# Substitutions in a nanobody against a molybdopterin synthase sulfur carrier subunit

The starting design was a 125-residue nanobody (VHH), modelled against the molybdopterin synthase sulfur carrier subunit of a Schekmanbacteria bacterium.

Target sequence: MTLKILYFAAIREKLGKKSEEITAREGETVGDLMKRLSEKYEIVAQMEKTLMVAVNKEYRDNSYLLKDGDEVALIPPVSGGQ

Starting nanobody: QVQLQESGGGTVQPGGSLKLSCSAAPEPGYRVYYMGWFRQAPGQEREFVAGILIGGGKTYYADSVKGRFTISRDNAMNAVYLQMNSVKAEDTAVYYCAAELMYIAGRYIDIYEYWGQGTQVTVSS

Predicted complex (target, then binder):
């Protein structure tokens, strides 16, 4: 299956791209995807525990099962204390 | 929905300093979560200069400006500043402020990107 990954804020700037299409196996979850992206990109690994993930503009946790054509947005945190 | 207003552009000598400002006025329900500066010289693609995450104040810089430029934010004023020090001829460009706004309603989340009109910075002897 094919996913479209959307990058925002510092992730977009560090990677030099707004989006990326990637091939994923059937049964891949949000958590599985985030692990693969963290291994590929240092900036994602640095932010992994604080990133929010939206699939097709809806907030999803790591257990969410991805489908062909899903749009997955990696969203840096809105708040971080002071 | 946001209005971005840039100011502070002008002419500066090599090695000099200049400070750019940008203010954001988002409508209720939207939250500015990332602001940054980009620049575009004639015949070049627009390039990232500096950015700041609102949710932790973490800053990011292009390698070409690291150590010379500083981005900062006034949270109370929804404003960002770019302090440009030790400027070089290659810093001549139109500088654009950009903001990413987040809208959240229940589980729905979307991000909107807005750009200012740009302000000219010219480094000349």
């Amino acid at each position: 299956m094919t996913l479209k990954i959307l990058y925002f804020a510092a992730i977009r700037e560090k990677l030099g791209k707004k989006s990326e299409e990637i091939t994923a196996r059937e049964g891949e979850t949000v958590g599985d995807l985030m692990k693969r992206l963290s291994e590929k990109y240092e900036i994602v690994a640095q932010m992994e525990k604080t990133l929010m993930v939206a699939v097709n503009k809806e907030y999803r946790d790591n257990s969410y099962l991805l489908k062909d054509g899903d749009e997955v947005a990696l969203i840096p945190p809105v708040s971080g204390g002071q | 929905q946001v209005q971005l207003q840039e100011s502070g552009g002008g002419t500066v000598q090599p090695g000099g300093s200049l400070k750019l400002s940008c203010s954001a006025a988002p409508e209720p329900g939207y939250r500015v979560y990332y602001m940054g500066w980009f620049r575009q010289a004639p015949g070049q693609e627009r390039e990232f200069v500096a950015g700041i995450l609102i949710g932790g104040g973490k800053t990011y810089y292009a390698d070409s400006v690291k150590g010379r430029f500083t981005i900062s934010r006034d949270n109370a004023m929804n404003a960002v500043y770019l302090q440009m020090n030790s400027v070089k001829a290659e810093d001549t460009a139109v500088y654009y402020c950009a903001a990413e706004l987040m809208y959240i309603a229940g589980r729905y989340i979307d991000i909107y990107e807005y750009w200012g009109q740009g302000t000219q910075v010219t480094v000349s002897s």

All structures and binding outcomes here were predicted by computer, not measured. Residues are numbered sequentially along each chain, not by an antibody scheme.

CDR3 supplied much of the interface. Its Arg107 and Ile109 formed backbone hydrogen bonds with target Tyr59 and Lys57, while its Ile109 and Ile111 covered a hydrophobic patch made by target Phe8 and Ile75. Salt bridges joined binder Asp110 to target Lys57, and binder Glu100 and Glu113 to target Arg12. Aromatic residues from CDR1, CDR2 and the framework gathered around target Ala9, Ala10 and Glu13, and all three CDRs reached the target stretch from Pro76 to Gly80.

Each mutant was made from and compared with the current lead, initially this design.

## I109N

The CDR3 substitution I109N ranked far worse than the starting design. Ile109 had rested against target Ile75 while its backbone bonded to Lys57. The mutant could not be placed reliably, suggesting that a small polar amide was a poor match for this hydrophobic surface.

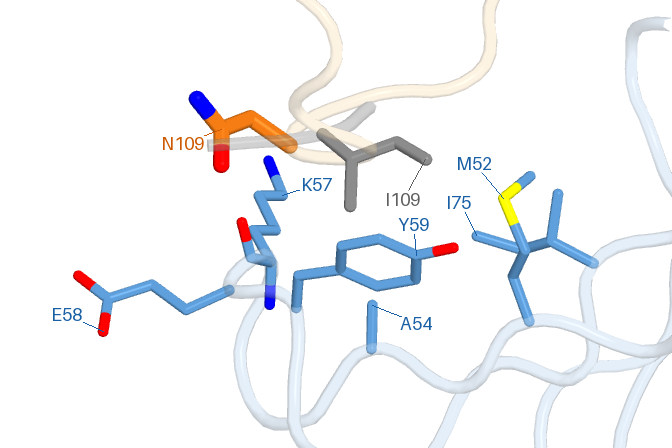
I109N laid onto the earlier pose near target Lys57, Tyr59 and Ile75, with the old side chain gray, the new one orange and target residues blue. The close-ups each come from a single predicted structure, whose polar contacts are dashed; the text follows the consensus of the predictions, so the two can differ.

## E113Q

With E113Q in CDR3, the ranking was essentially unchanged, and the substitution was not kept. The salt bridge to target Arg12 gave way to a glancing contact from neutral Gln113, so that charge pair probably contributed little.

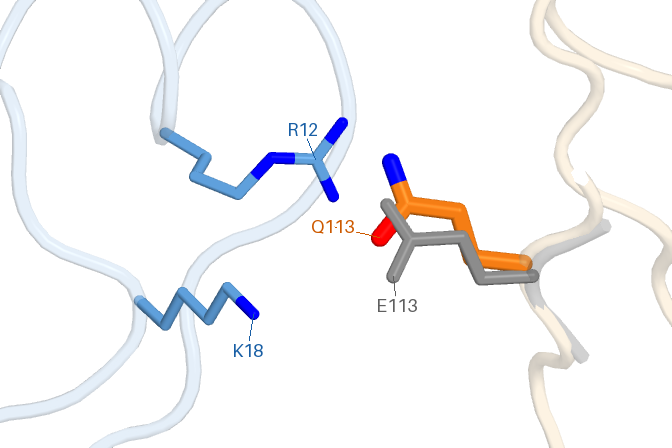
E113Q beside target Arg12 and Lys18.

## G55K, E100T and R107Y

Together, G55K, E100T and R107Y were expected to reduce affinity sharply. In CDR2, Gly55 had bonded to the backbone of target Gly80. In CDR3, Glu100 had engaged target Phe8, Ala9 and Arg12, and Arg107 had bonded to Tyr59. Any relief of repulsion between binder Arg107 and target Arg60 did not rescue the mutant, whose pose was uncertain.

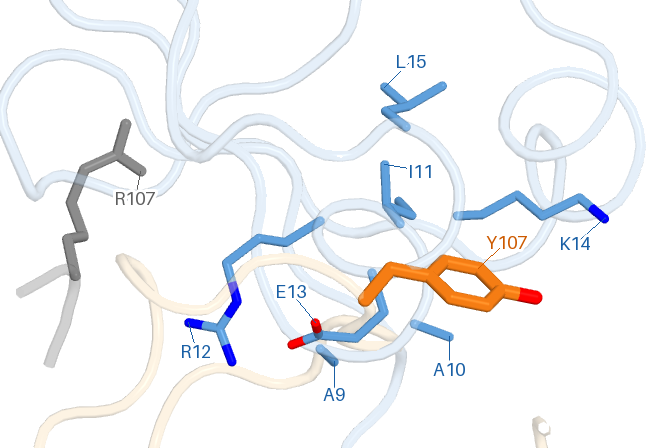
R107Y laid onto the earlier pose, with target Ala9 through Leu15 drawn.

## I109F, D110S and I111L

The CDR3 mutant carrying I109F, D110S and I111L ranked worse. It reshaped both side chains over the target's Phe8 and Ile75 patch and removed the charge paired with Lys57. No dependable pose emerged to distinguish poor fit from loss of the salt bridge.

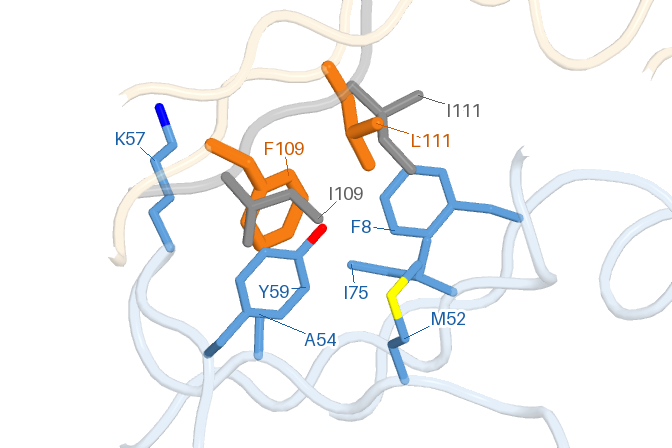
I109F and I111L near target Phe8, Lys57, Tyr59 and Ile75.

## Y34N, Y60F and D110V

Reduced affinity was predicted for Y34N, Y60F and D110V in combination. Tyr34 in CDR1 had lain against target Ala9 and Glu13, Tyr60 in CDR2 against Ala10, and Asp110 against Lys57. Tyrosine to phenylalanine was chemically the mildest change, but the binding mode was unresolved and no substitution could be singled out.

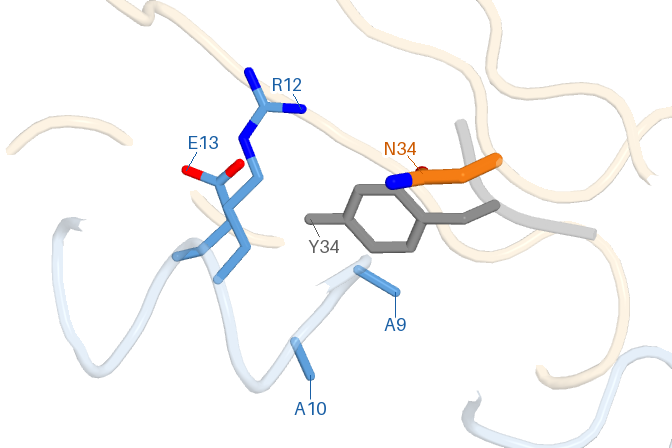
Y34N with target Ala9, Ala10, Arg12 and Glu13.

## Y108E

Y108E, in CDR3, ranked worse. Tyr108 had leaned on target Lys57, and although glutamate could in principle pair with lysine, the mutant had no convincing pose. A ring lying along the lysine's hydrocarbon chain may have been worth more than another negative charge.

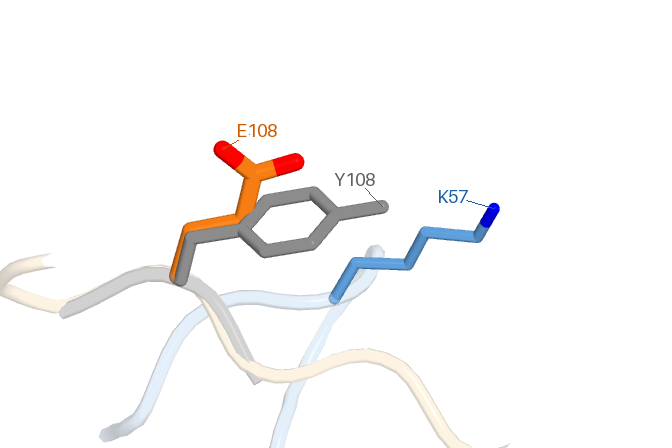
Y108E next to target Lys57.

## I111E

A large drop in affinity was expected from I111E. This CDR3 isoleucine had covered target Phe8 and Ile75, and with glutamate the complex became uncertain. Burying a carboxylate against nonpolar side chains strips away its water without supplying a partner, which was the likely penalty.

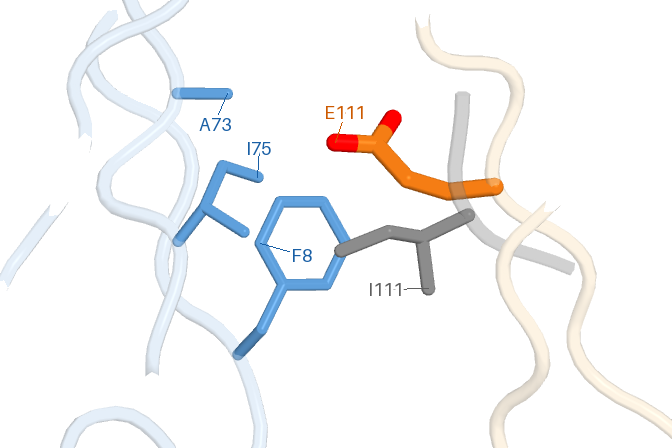
I111E near target Phe8, Ala73 and Ile75.

## I109Q

The I109Q mutant ranked worse. Glutamine replaced the hydrocarbon that had met target Ile75, and no reliable placement was found. The setback was smaller than with asparagine, but both results pointed to a preference for a nonpolar side chain.

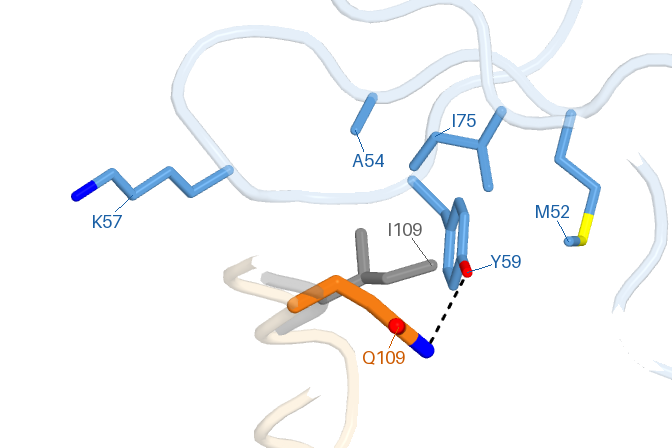
I109Q among target Met52, Ala54, Lys57, Tyr59 and Ile75.

## R31Y, I54W and G55D

Combining R31Y in CDR1 with I54W and G55D in CDR2 left the ranking about level, so the starting design remained the current lead. Tyr31 lost the arginine's contact with target Val78, and Trp54, like the isoleucine, found no lasting partner. Asp55 exchanged a backbone bond to target Gly80 for contacts with Val78 and Ser79, including a hydrogen bond to the Ser79 backbone. Gains and losses may have cancelled.

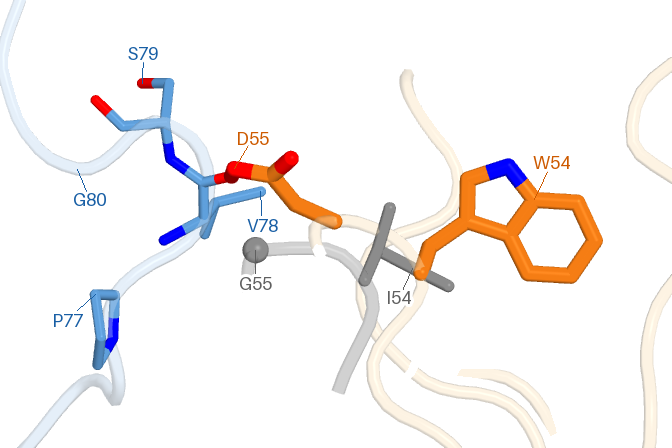
G55D and I54W beside target Pro77 through Gly80.

## L53F, I109V and I111F

The mutant with L53F, I109V and I111F ranked better and became the current lead. In CDR2, Leu53 had only grazed target Ala9 and Pro76, whereas Phe53 settled against both and against Ala10. Val109 kept the backbone bond to target Lys57 and the Ile75 contact, and also met Tyr59. Phe111 still covered target Phe8 and Ile75. Fuller hydrophobic packing was a plausible cause, though the credit belonged to the set.

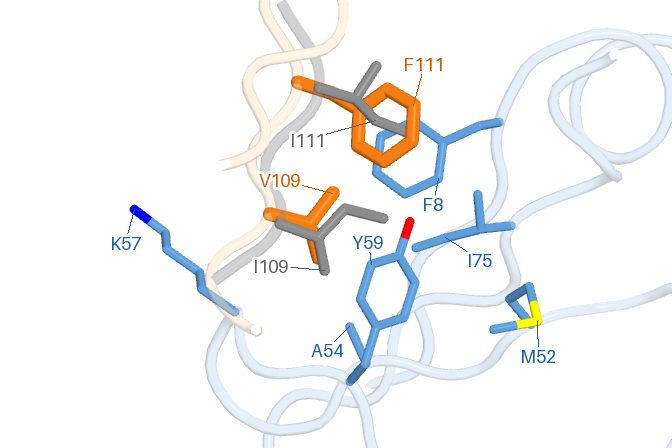
I109V and I111F with target Phe8, Lys57, Tyr59 and Ile75.

## F111R

F111R ranked far worse than the new lead. Arginine replaced the ring on target Phe8 and Ile75, leaving no trustworthy pose. Since glutamate had also fared badly here, the patch appeared to reject charge of either sign.

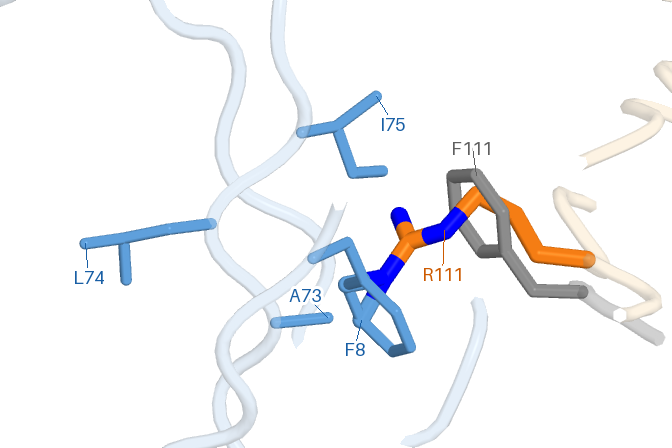
F111R near target Phe8, Ala73, Leu74 and Ile75.

## Y33D

In CDR1, Y33D was expected to reduce affinity greatly. In the current lead, Tyr33 lay against target Pro76 and Val78 and hydrogen-bonded to the Pro76 backbone. Short, charged aspartate probably could supply neither the surface nor the reach, and the mutant's position on the target was unclear.

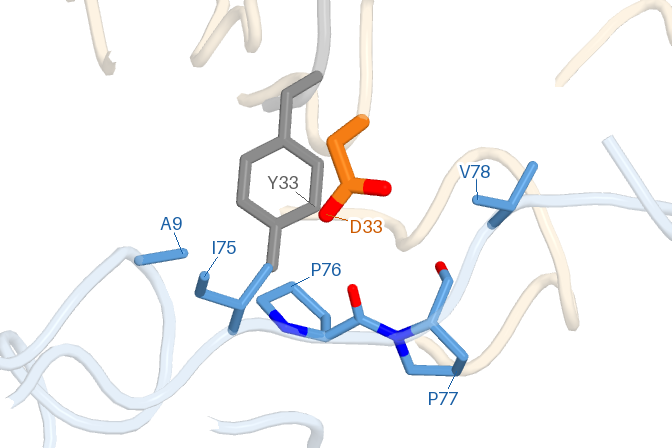
Y33D beside target Ala9, Pro76 and Val78.

## E100L

The CDR3 substitution E100L ranked worse. Leucine preserved contact with target Phe8 but lost the hydrogen bond to the Ala9 backbone and the salt bridge to Arg12. Binder Glu113 also lost the salt bridge it made with target Lys18 in this lead. Packing alone seemed unable to replace a well-placed carboxylate.

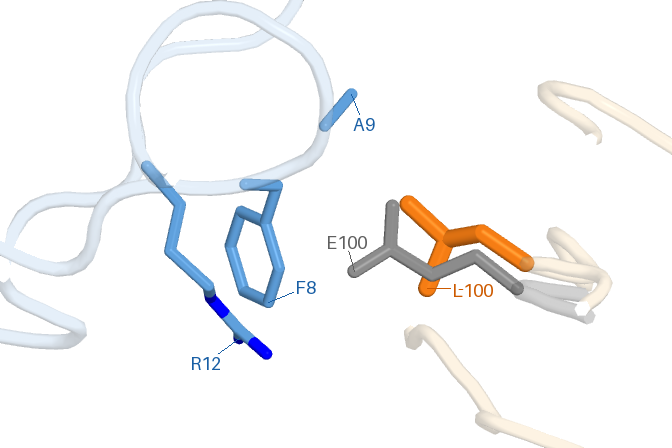
E100L with target Phe8, Ala9 and Arg12.

## E113W

E113W was expected to enhance affinity and was carried forward. The salt bridge to target Lys18 disappeared, and Trp113 lay against Arg12 in the target helix. Elsewhere, binder Gly56 gained a backbone bond to target Gly80, and binder Lys58 met Gly81. An indole offers arginine a broad, electron-rich face, which may explain why tryptophan helped where glutamine, in the starting design, had not.

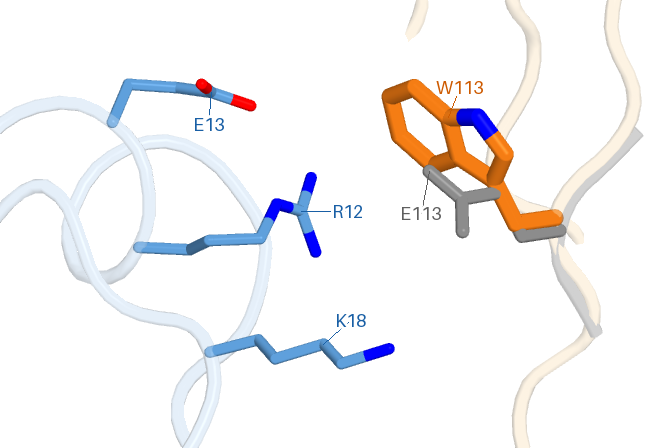
E113W near target Arg12, Glu13 and Lys18.

## R31F, G56S and L101W

With R31F, G56S and L101W, one in each CDR, the mutant ranked far worse. Arg31 had only brushed target Val78, Gly56 had bonded to Gly80, and Leu101 had no persistent target contact. The mutant lacked a credible pose. Losing glycine's flexibility or adding bulky rings might have distorted the loops, but these effects were not separated.

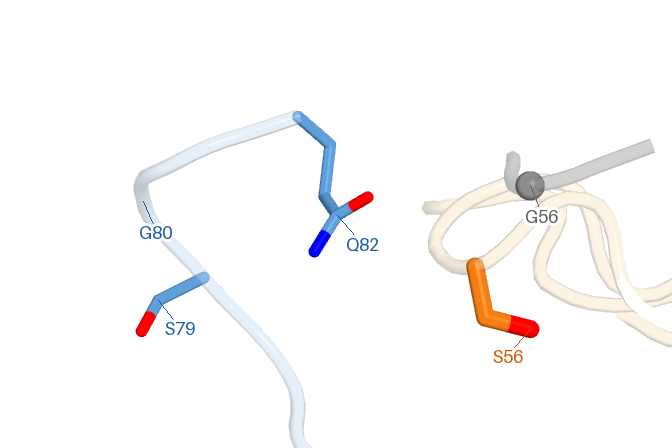
G56S beside target Ser79, Gly80 and Gln82.

## Y112K

Y112K in CDR3 ranked better and joined the current lead. Neither tyrosine nor lysine held a steady contact with the target. Binder Val109 gained packing against target Lys57, while the recent contacts of binder Gly56 and Lys58 with target Gly80 and Gly81 vanished. These shifts did not clearly explain the improvement.

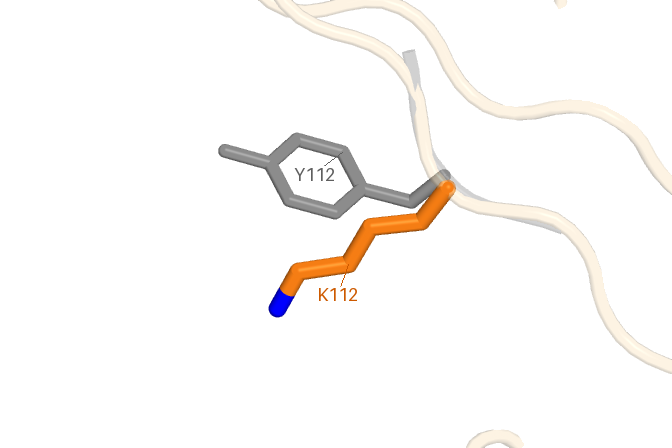
Y112K, with no target residue close enough to be drawn.

## M102Y

Lower affinity was predicted for M102Y in CDR3. Tyrosine touched target Val78 as methionine had, but binder Asp110 lost its packing against target Lys57. The stiffer, wider side chain may have nudged the loop out of its preferred fit.

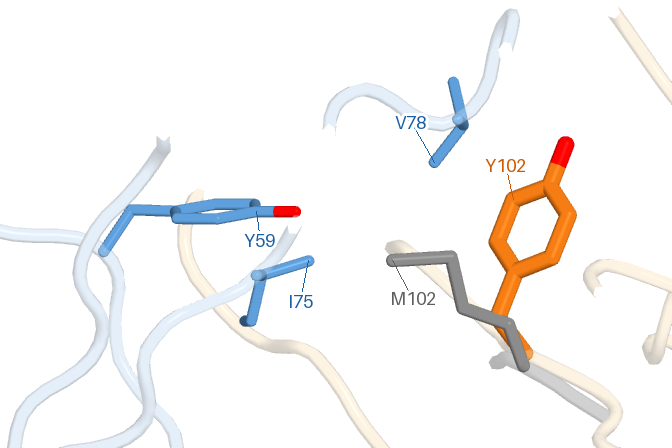
M102Y among target Tyr59, Ile75 and Val78.

## F53L, D110L and F111W

The combination of F53L, D110L and F111W ranked worse. Leu53 retained only target Ala9, and Leu110 gave up the salt bridge to Lys57. Trp111 kept target Phe8 and reached Leu6, Lys57 and Ala73, but left Ile75. Binder Tyr33 and Met102 gained hydrophobic contacts, yet Tyr34 lost target Ala10 and Glu13, and Glu100 lost its bond to Ala9. The new packing apparently did not repay the disruption.

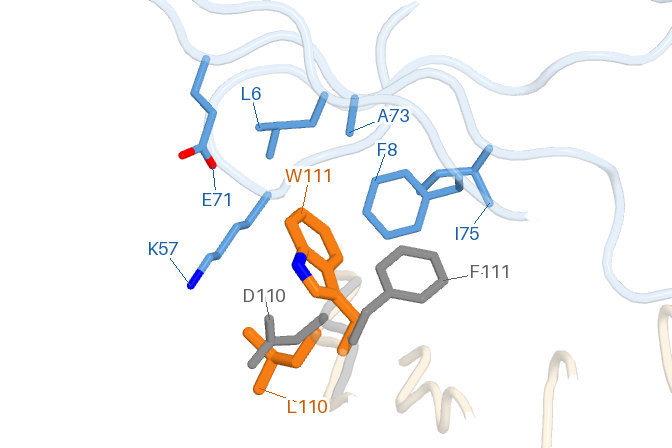
F111W and D110L with target Leu6, Phe8, Lys57, Ala73 and Ile75.

## Y34I

Y34I in CDR1 ranked far worse. Tyr34 had spanned target Ala9, Ala10 and Glu13, and with isoleucine the binding mode was no longer well defined. Hydrophobicity alone seemed insufficient at the start of this helix, where a long, flat ring may fit better than a branched chain.

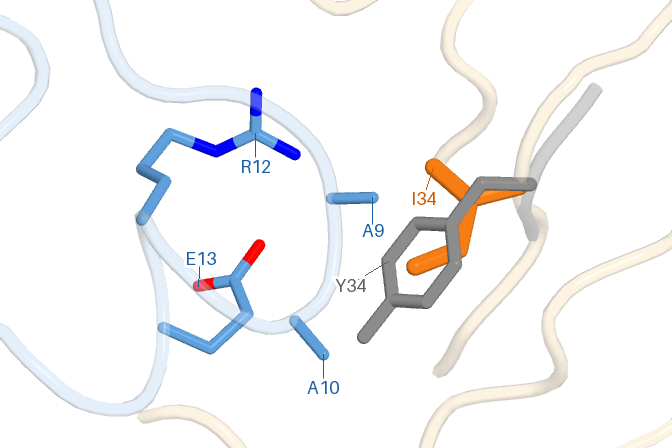
Y34I laid onto the earlier pose near target Ala9, Ala10, Arg12 and Glu13.

## The final design: L53F, I109V, I111F, Y112K and E113W

The best design overall carried L53F, I109V, I111F, Y112K and E113W. It ranked far better than the starting nanobody, and its interface was predicted with confidence.

Final nanobody: QVQLQESGGGTVQPGGSLKLSCSAAPEPGYRVYYMGWFRQAPGQEREFVAGIFIGGGKTYYADSVKGRFTISRDNAMNAVYLQMNSVKAEDTAVYYCAAELMYIAGRYVDFKWYWGQGTQVTVSS

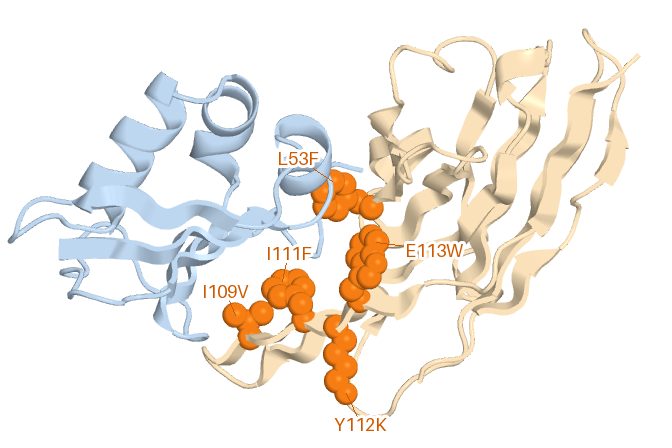
The whole final complex, with the target pale blue, the binder pale orange and side chains that differ from the start as orange spheres.

## What this target wants from a binder

The predictions favored nonpolar side chains at binder positions 109 and 111, over target Phe8 and Ile75, beside backbone hydrogen bonds to target Lys57 and Tyr59. Val109 and Phe111 did best, as part of a set with Phe53 against target Ala9, Ala10 and Pro76.

Around that patch, aromatic binder residues were preferred: Tyr33 on the target's Pro76 loop, Tyr34 at the start of the helix, Tyr108 along Lys57 and Trp113 against Arg12. Flexible Met102 outranked tyrosine beside target Val78, and Lys112 was favored for no evident contact reason.

An acid was preferred at binder position 100, where it engaged both target Arg12 and the Ala9 backbone. Binder Asp110 also looked worth keeping opposite target Lys57, although it was only ever replaced alongside other residues.

The changes to avoid, by these predictions, were polar amides at 109, either charge at 111, loss of the carboxylate at 100, and replacement of the tyrosines at 33, 34 and 108 with smaller, nonaromatic side chains.